Researcher: The target is a nuclear transport factor 2 family protein from an unclassified Crossiella, possibly just one domain of it: MNEIALLRQEIRALTDRTEIVELVTRFLRSLDERAFDARWAERTFAPDIELHYPVGSFHGLANMVELHTATLNLFGPTQHLAGNHLVELDGDRATVRWDGVQSHVHLEATQQLRADPPGERFVSGGWYQAEVVRLDGRWRFRRIELHVTWKQGKPPVVTEEIGAVLGRLRA

The starting design is a 73-residue minibinder: GLTEEQAKKLISTLKSARKYVKEQGKKAELKEVQKYADEANEIASDSGDNDVYIAVLSAVIDIQSLMYELKNS

How does it sit?

Modeller: All structures and outcomes here are computed, with no affinity measured. Two binder helices make the contacts. Helix 2 lies against the target's L113, R114, P155 and V157, with a salt bridge from binder D38 to R114. Helix 3 runs from the target's strand at V148 to K151, past the P54 and V55 loop, to R170 and the region around E160.

Researcher: Binder S58 hydrogen-bonds to target R170. Binder Y68 hydrogen-bonds to the backbone of target V158 and E160 and rests against T159, E160 and G163. Tell me whether S58→W with Y68→V affects binding.

Modeller: It seems to: predicted binding weakens sharply, and no reliable pose emerges. Both hydroxyl groups are gone, and valine has little of tyrosine's reach, but either mutation could be responsible.

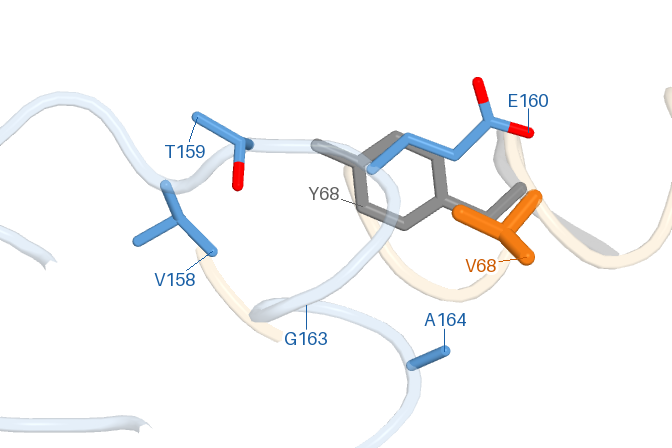
Y68→V laid onto the earlier pose near target V158, T159 and E160, with the old side chain gray, the new one orange and target residues blue. In every panel, a dashed line is a polar contact in that particular model; the description keeps to bonds found in a majority of the models.

Researcher: Binder L57 sits against target P54 and P155, while binder K71 has no stable contact. Is L57→A with K71→E expected to increase affinity?

Modeller: No; a decrease is expected, and the pose is uncertain. Alanine may leave a gap between the prolines, or the glutamate may be repelled by the target's acidic E160 region.

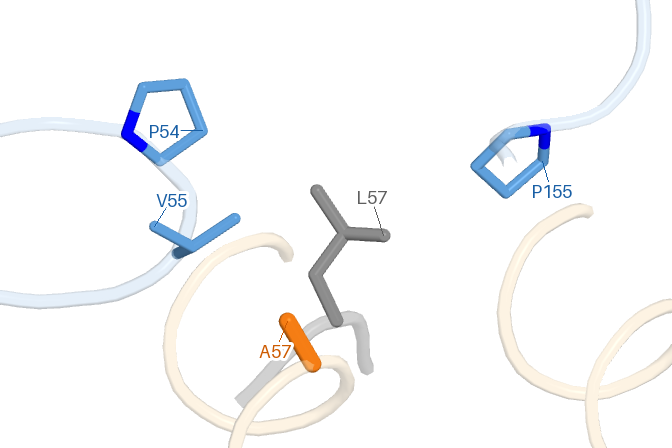
L57→A with target P54, V55 and P155.

Researcher: Binder Y53 lies against target K151. Would the Y53→K variant bind better or worse than the starting design?

Modeller: Much worse, by prediction, with no dependable pose. An aromatic ring offers a lysine a flat surface to lie on. Replacing it with a second positive charge probably trades that packing for repulsion.

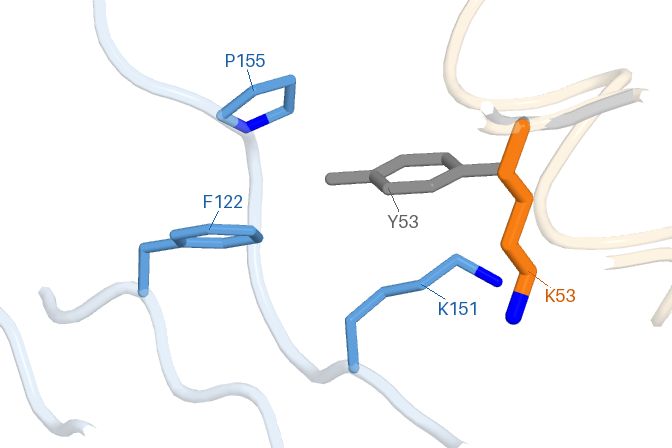
Y53→K laid onto the earlier pose near target F122, K151 and P155.

Researcher: Back to binder Y68, with its backbone hydrogen bonds to target V158 and E160. Explain whether Y68→H gains or loses affinity.

Modeller: It gains a great deal of predicted affinity and becomes the current lead. H68 nestles against target E160, E161 and A164. Binder Q64 now bonds to the V158 backbone, and binder I61 reaches G163 and L166, though L57 leaves P155. The smaller polar ring likely suits the acidic neighbours and lets helix 3 settle against the target.

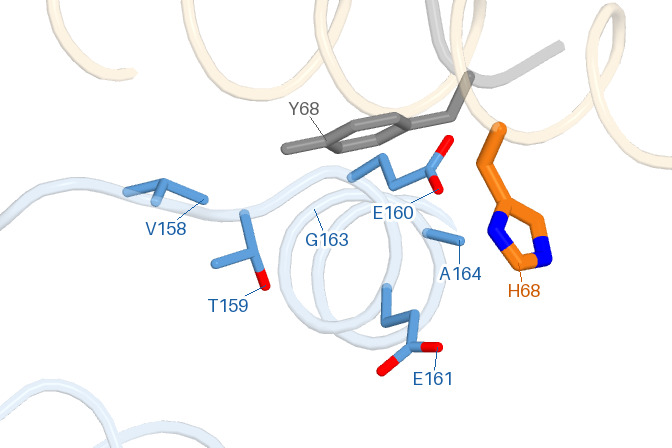
Y68→H with target V158, E160, E161 and A164.

Researcher: In the current lead, binder L30 touches target L113, V157 and T159, and binder K71 touches E160. Tell me whether L30→A with K71→S affects binding.

Modeller: It seems to: modelled binding weakens. A30 makes no lasting contact and S71 only grazes E160. Binder K31 leaves L113 and the D38 salt bridge to R114 breaks, despite a new one from binder E42 to target K154. Helix 2 may have lost a hydrophobic anchor, though losing the lysine could also matter.

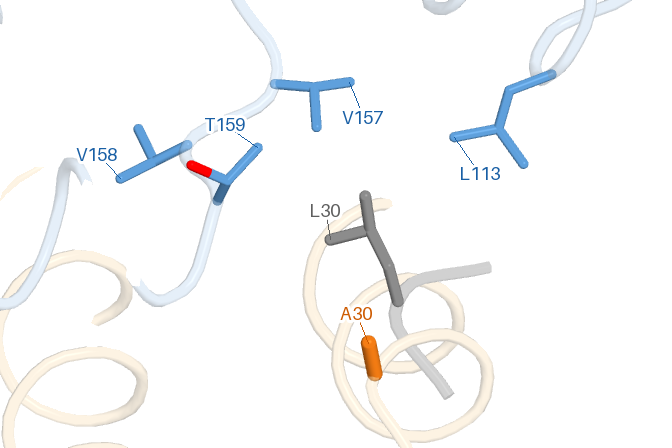
L30→A with target L113, V157 and T159.

Researcher: Binder Q34 rests on target L113 and V157, and binder D62 forms a salt bridge with R170. Is Q34→N with D62→Y expected to increase affinity?

Modeller: No; a large decrease is expected, and the binder has no convincing placement. Asparagine shortens the reach and tyrosine removes the charge facing R170. Either could account for it.

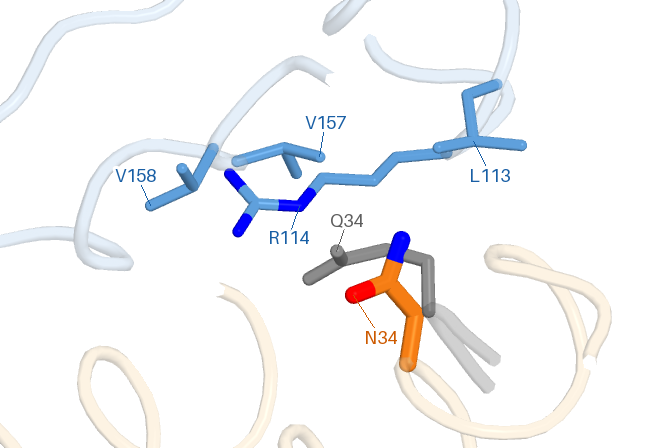
Q34→N with target L113, R114 and V157.

Researcher: Binder N50 hydrogen-bonds to target K151 and the V148 backbone, and binder H68 meets E160, E161 and A164. Would N50→Y with H68→F bind better or worse than the current lead?

Modeller: Far worse, the prediction says, without a trustworthy pose. Tyrosine may be too bulky beside the strand, and phenylalanine offers the glutamates no hydrogen bond. The two effects can't be separated.

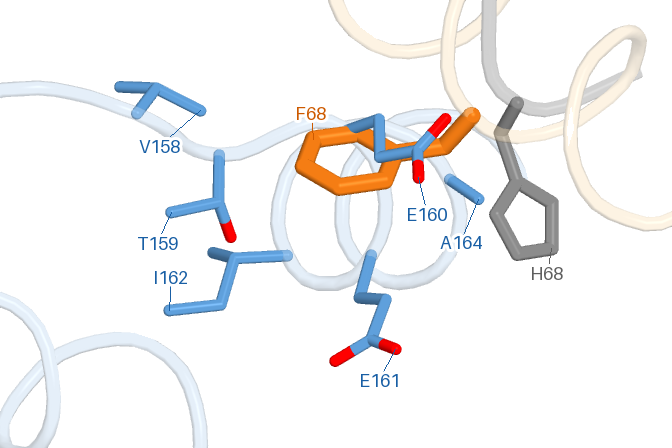
H68→F laid onto the earlier pose near target E160, E161 and A164.

Researcher: Binder L30 covers target L113, V157 and T159, and binder L57 touches P54. Explain whether L30→N with L57→W gains or loses affinity.

Modeller: It loses much of its predicted affinity. N30 only brushes target V157 and V158. W57 reaches V55, P155 and P156, but binder I61 comes off G163. A polar residue on the hydrophobic patch, an oversized ring, or both could be the cause.

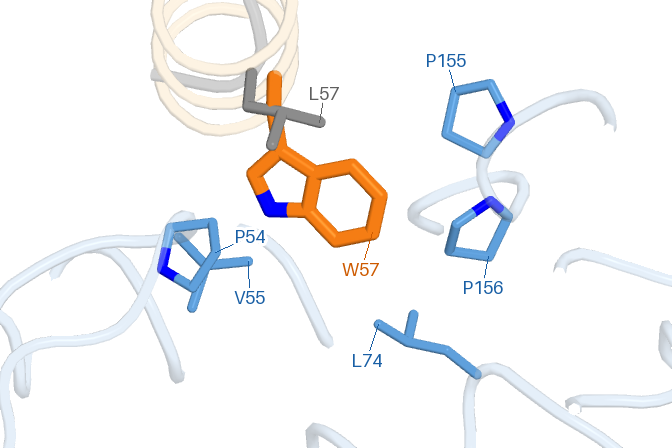
L57→W with target P54, V55, P155 and P156.

Researcher: Binder N41 lies against target P155. Tell me whether N41→L affects binding.

Modeller: It doesn't appear to in the prediction, so the current lead stays. L41 touches the same proline. Binder Y53 and L57 also reach it, while I61 loses target G163. This contact apparently accepts a polar or nonpolar side chain of similar size.

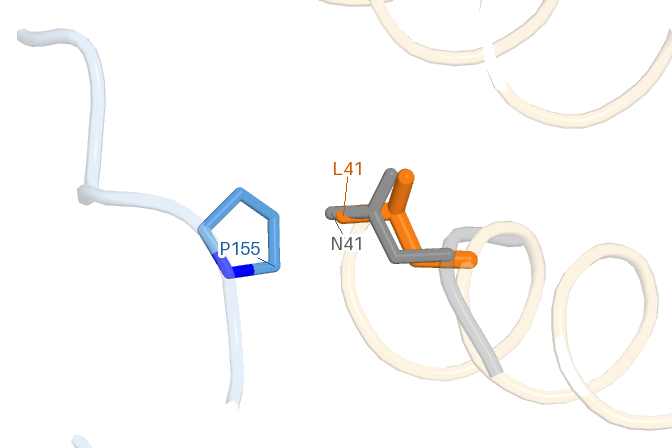
N41→L with target P155.

Researcher: Binder K31 leans on target L113. Is K31→Q expected to increase affinity?

Modeller: No; no real change is expected, and K31 stays. Q31 still meets L113, which suggests that the side chain's carbon stretch matters more than its charge. Elsewhere, binder Y53 picks up target F122 and P155 with no net benefit.

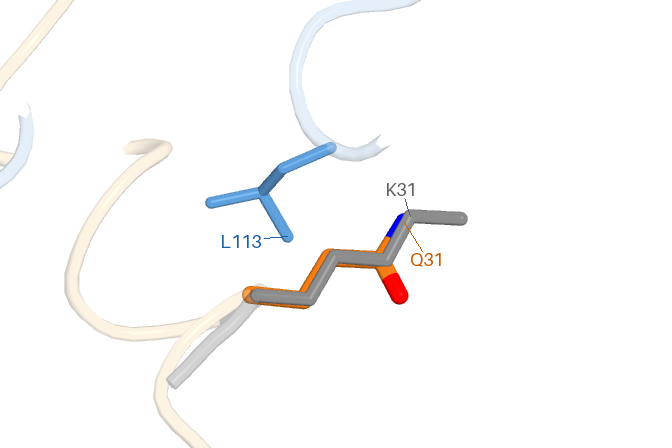
K31→Q with target L113.

Researcher: Binder M67 touches target E160. Would M67→Q bind better or worse than the current lead?

Modeller: Neither; it is predicted to bind about the same, and isn't kept. Q67 holds the E160 contact, while binder H68 slips off target E161. The position probably needs no more than a long, flexible side chain.

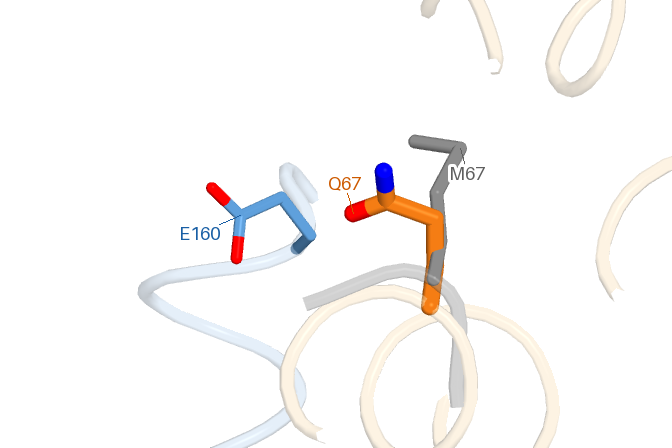
M67→Q with target E160.

Researcher: Binder L57 contacts target P54, and binder I61 fits among V55, G163, L166 and R170. Explain whether L57→Y with I61→T gains or loses affinity.

Modeller: It loses predicted affinity by a wide margin, and the pose moves. Y57 reaches target V55 and P155, but T61 holds no stable contact and binder S58 loses its bond to R170. Threonine is probably too small and polar for that site, although the larger ring at 57 may also displace the helix.

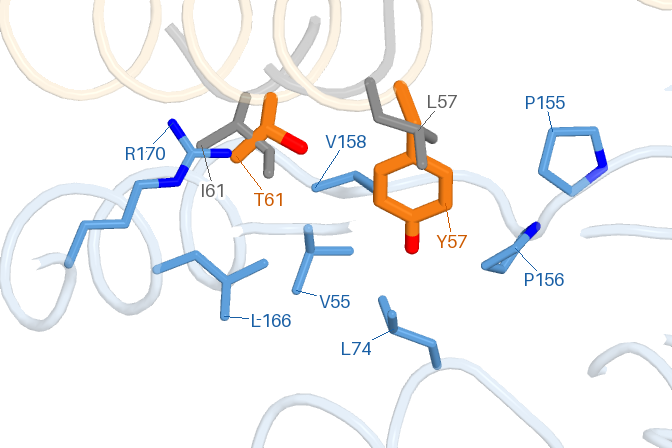
L57→Y and I61→T with target V55, P155, L166 and R170.

Researcher: Consider binder Q34 alone, on target L113 and V157. Tell me whether Q34→F affects binding.

Modeller: It seems to: computed binding weakens greatly. F34 touches both residues, but binder L30 loses them and K31 loses L113. The ring appears to crowd its neighbours off the patch, so extra hydrophobic bulk can cost more packing than it adds.

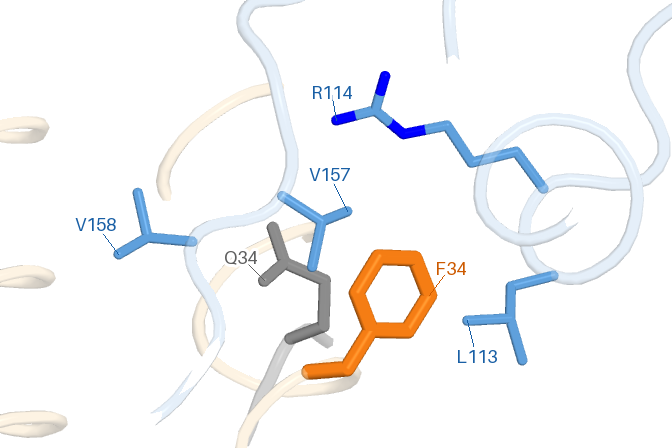
Q34→F with target L113 and V157.

Researcher: Binder I61 is surrounded by target V55, G163, L166 and R170. Is I61→E expected to increase affinity?

Modeller: No; a steep decrease is expected, with no credible pose. Although R170 is close, the site is largely nonpolar, and burying a carboxylate there is probably costly. That agrees with the loss of contact seen for threonine.

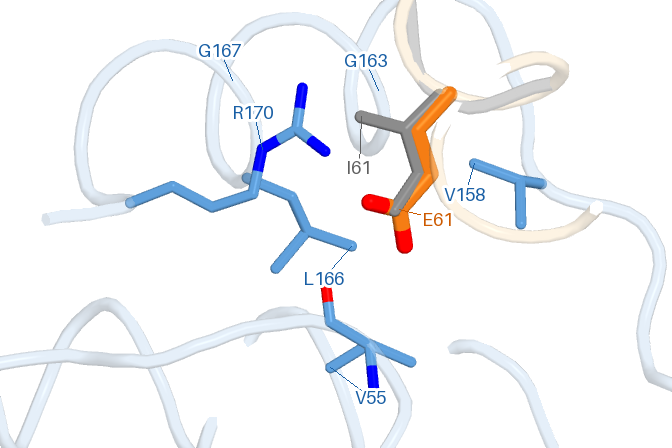
I61→E laid onto the earlier pose near target V55, L166 and R170.

Researcher: Binder S45 has no consistent contact, and binder S65 only skims target G163 and A164. Would S45→D with S65→A bind better or worse than the current lead?

Modeller: Better, according to the prediction, and it becomes the current lead. D45 forms a salt bridge with target K151, while A65 skims the same residues as before. Binder Y53 adds F122 and P155, and N50 switches from the V148 backbone to T149. The salt bridge is a plausible cause, but alanine also favors a helix, so neither mutation gets sole credit.

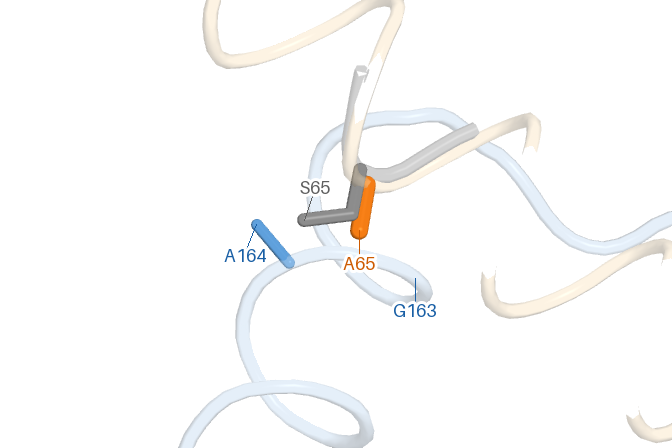
S65→A with target G163 and A164.

Researcher: Binder S58 still hydrogen-bonds to target R170. Explain whether S58→W on its own gains or loses affinity.

Modeller: It loses predicted affinity. W58 gives up R170, bonds to the target's P54 backbone and lies on V55 and G56. Binder I54 loses P54, Y53 loses F122, and H68 loses a backbone hydrogen bond with E160. The bulky ring seems to disturb the seating of helix 3 more than its new contacts repay.

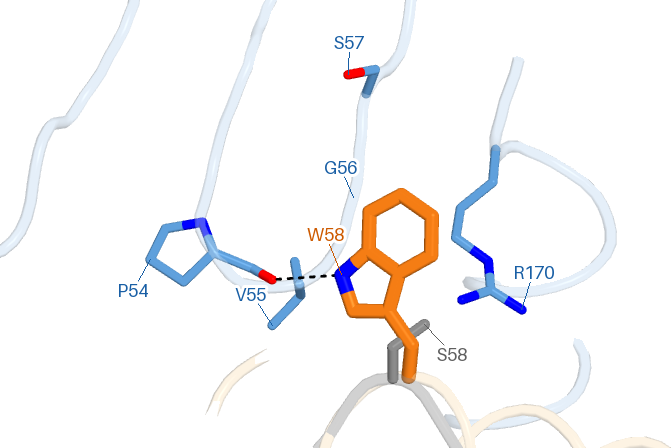
S58→W with target P54, V55, G56 and R170.

Researcher: Binder Q34 remains on target L113 and V157. Tell me whether Q34→M affects binding.

Modeller: It seems to: predicted binding weakens. M34 touches the same two residues and nothing else shifts, so the contacts don't explain the loss.

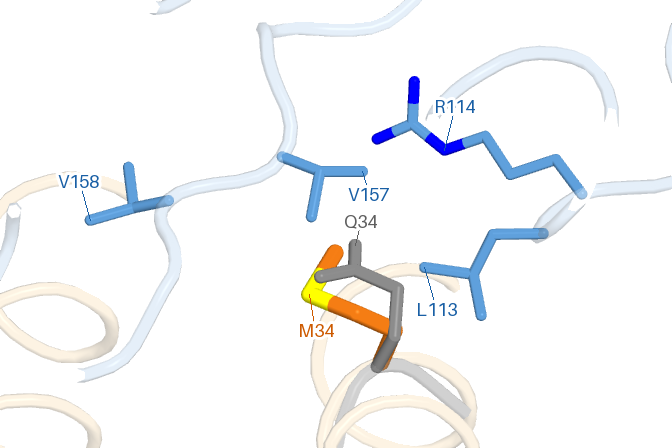
Q34→M with target L113 and V157.

Researcher: Binder Y53 now lies against target F122, K151 and P155. Is Y53→W expected to increase affinity?

Modeller: Yes, an increase is expected, making this the current lead. W53 keeps F122 and K151 but leaves P155, and binder H68 loses its backbone bond with E160. No new partner explains the gain. The broader ring may simply cover the phenylalanine and lysine better, which fits the poor showing of lysine at 53.

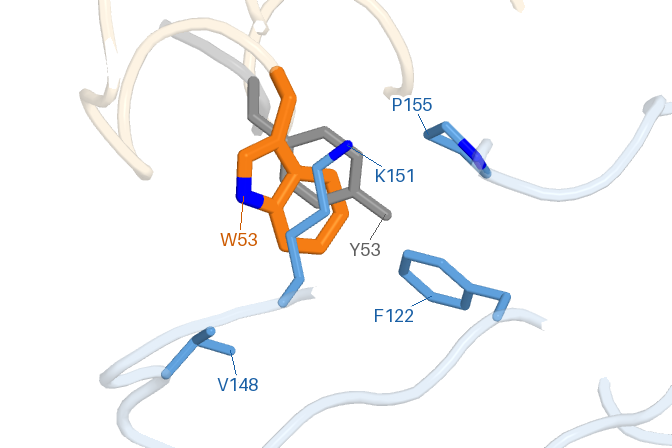
Y53→W with target F122, K151 and P155.

Researcher: Which design is best overall?

Modeller: That one, carrying S45→D, Y53→W, S65→A and Y68→H. It is predicted to bind far better than the starting design, with a confidently modelled interface: GLTEEQAKKLISTLKSARKYVKEQGKKAELKEVQKYADEANEIADDSGDNDVWIAVLSAVIDIQALMHELKNS

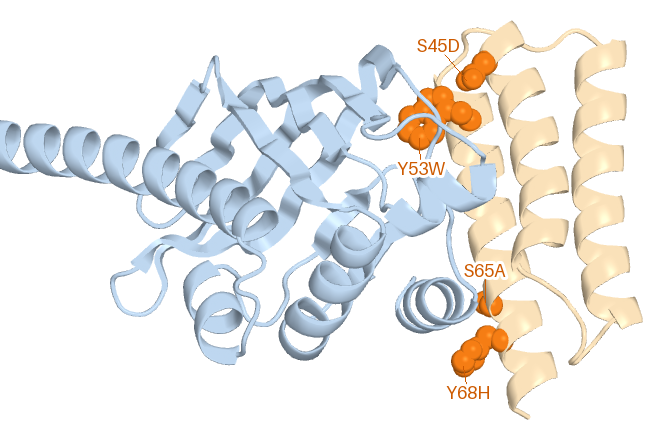
The final complex, with the target pale blue, the binder pale orange and side chains that differ from the start as orange spheres.

Researcher: What does this target want from a binder?

Modeller: The predictions favor hydrophobic packing bordered by matched polar groups. Binder I61 fills the site formed by target V55, V158, L166 and R170, and a large aromatic at 53 covers F122 and K151. Binder L30 and Q34 share the L113 and V157 patch, where glutamine at 34 beats both phenylalanine and methionine. Leucine remains the choice at 57, though its replacements all come paired with other mutations.

Histidine at 68 is strongly favored over tyrosine beside the target's E160 and E161, with binder Q64 bonding to the nearby backbone and K71 pairing with E160. The binder's D38, D45 and D62 meet the target's R114, K151 and R170. Binder S58 also bonds to R170, and N50 to the T149 backbone. Positions 31, 41 and 67 tolerate the similar-sized replacements tried.

The predictions argue against a positive charge at 53, an acid at 61 and bulky rings at 34 or 58. With less certainty, they also discourage shrinking the hydrophobic side chains at 30 and 61 or putting a ring at 57.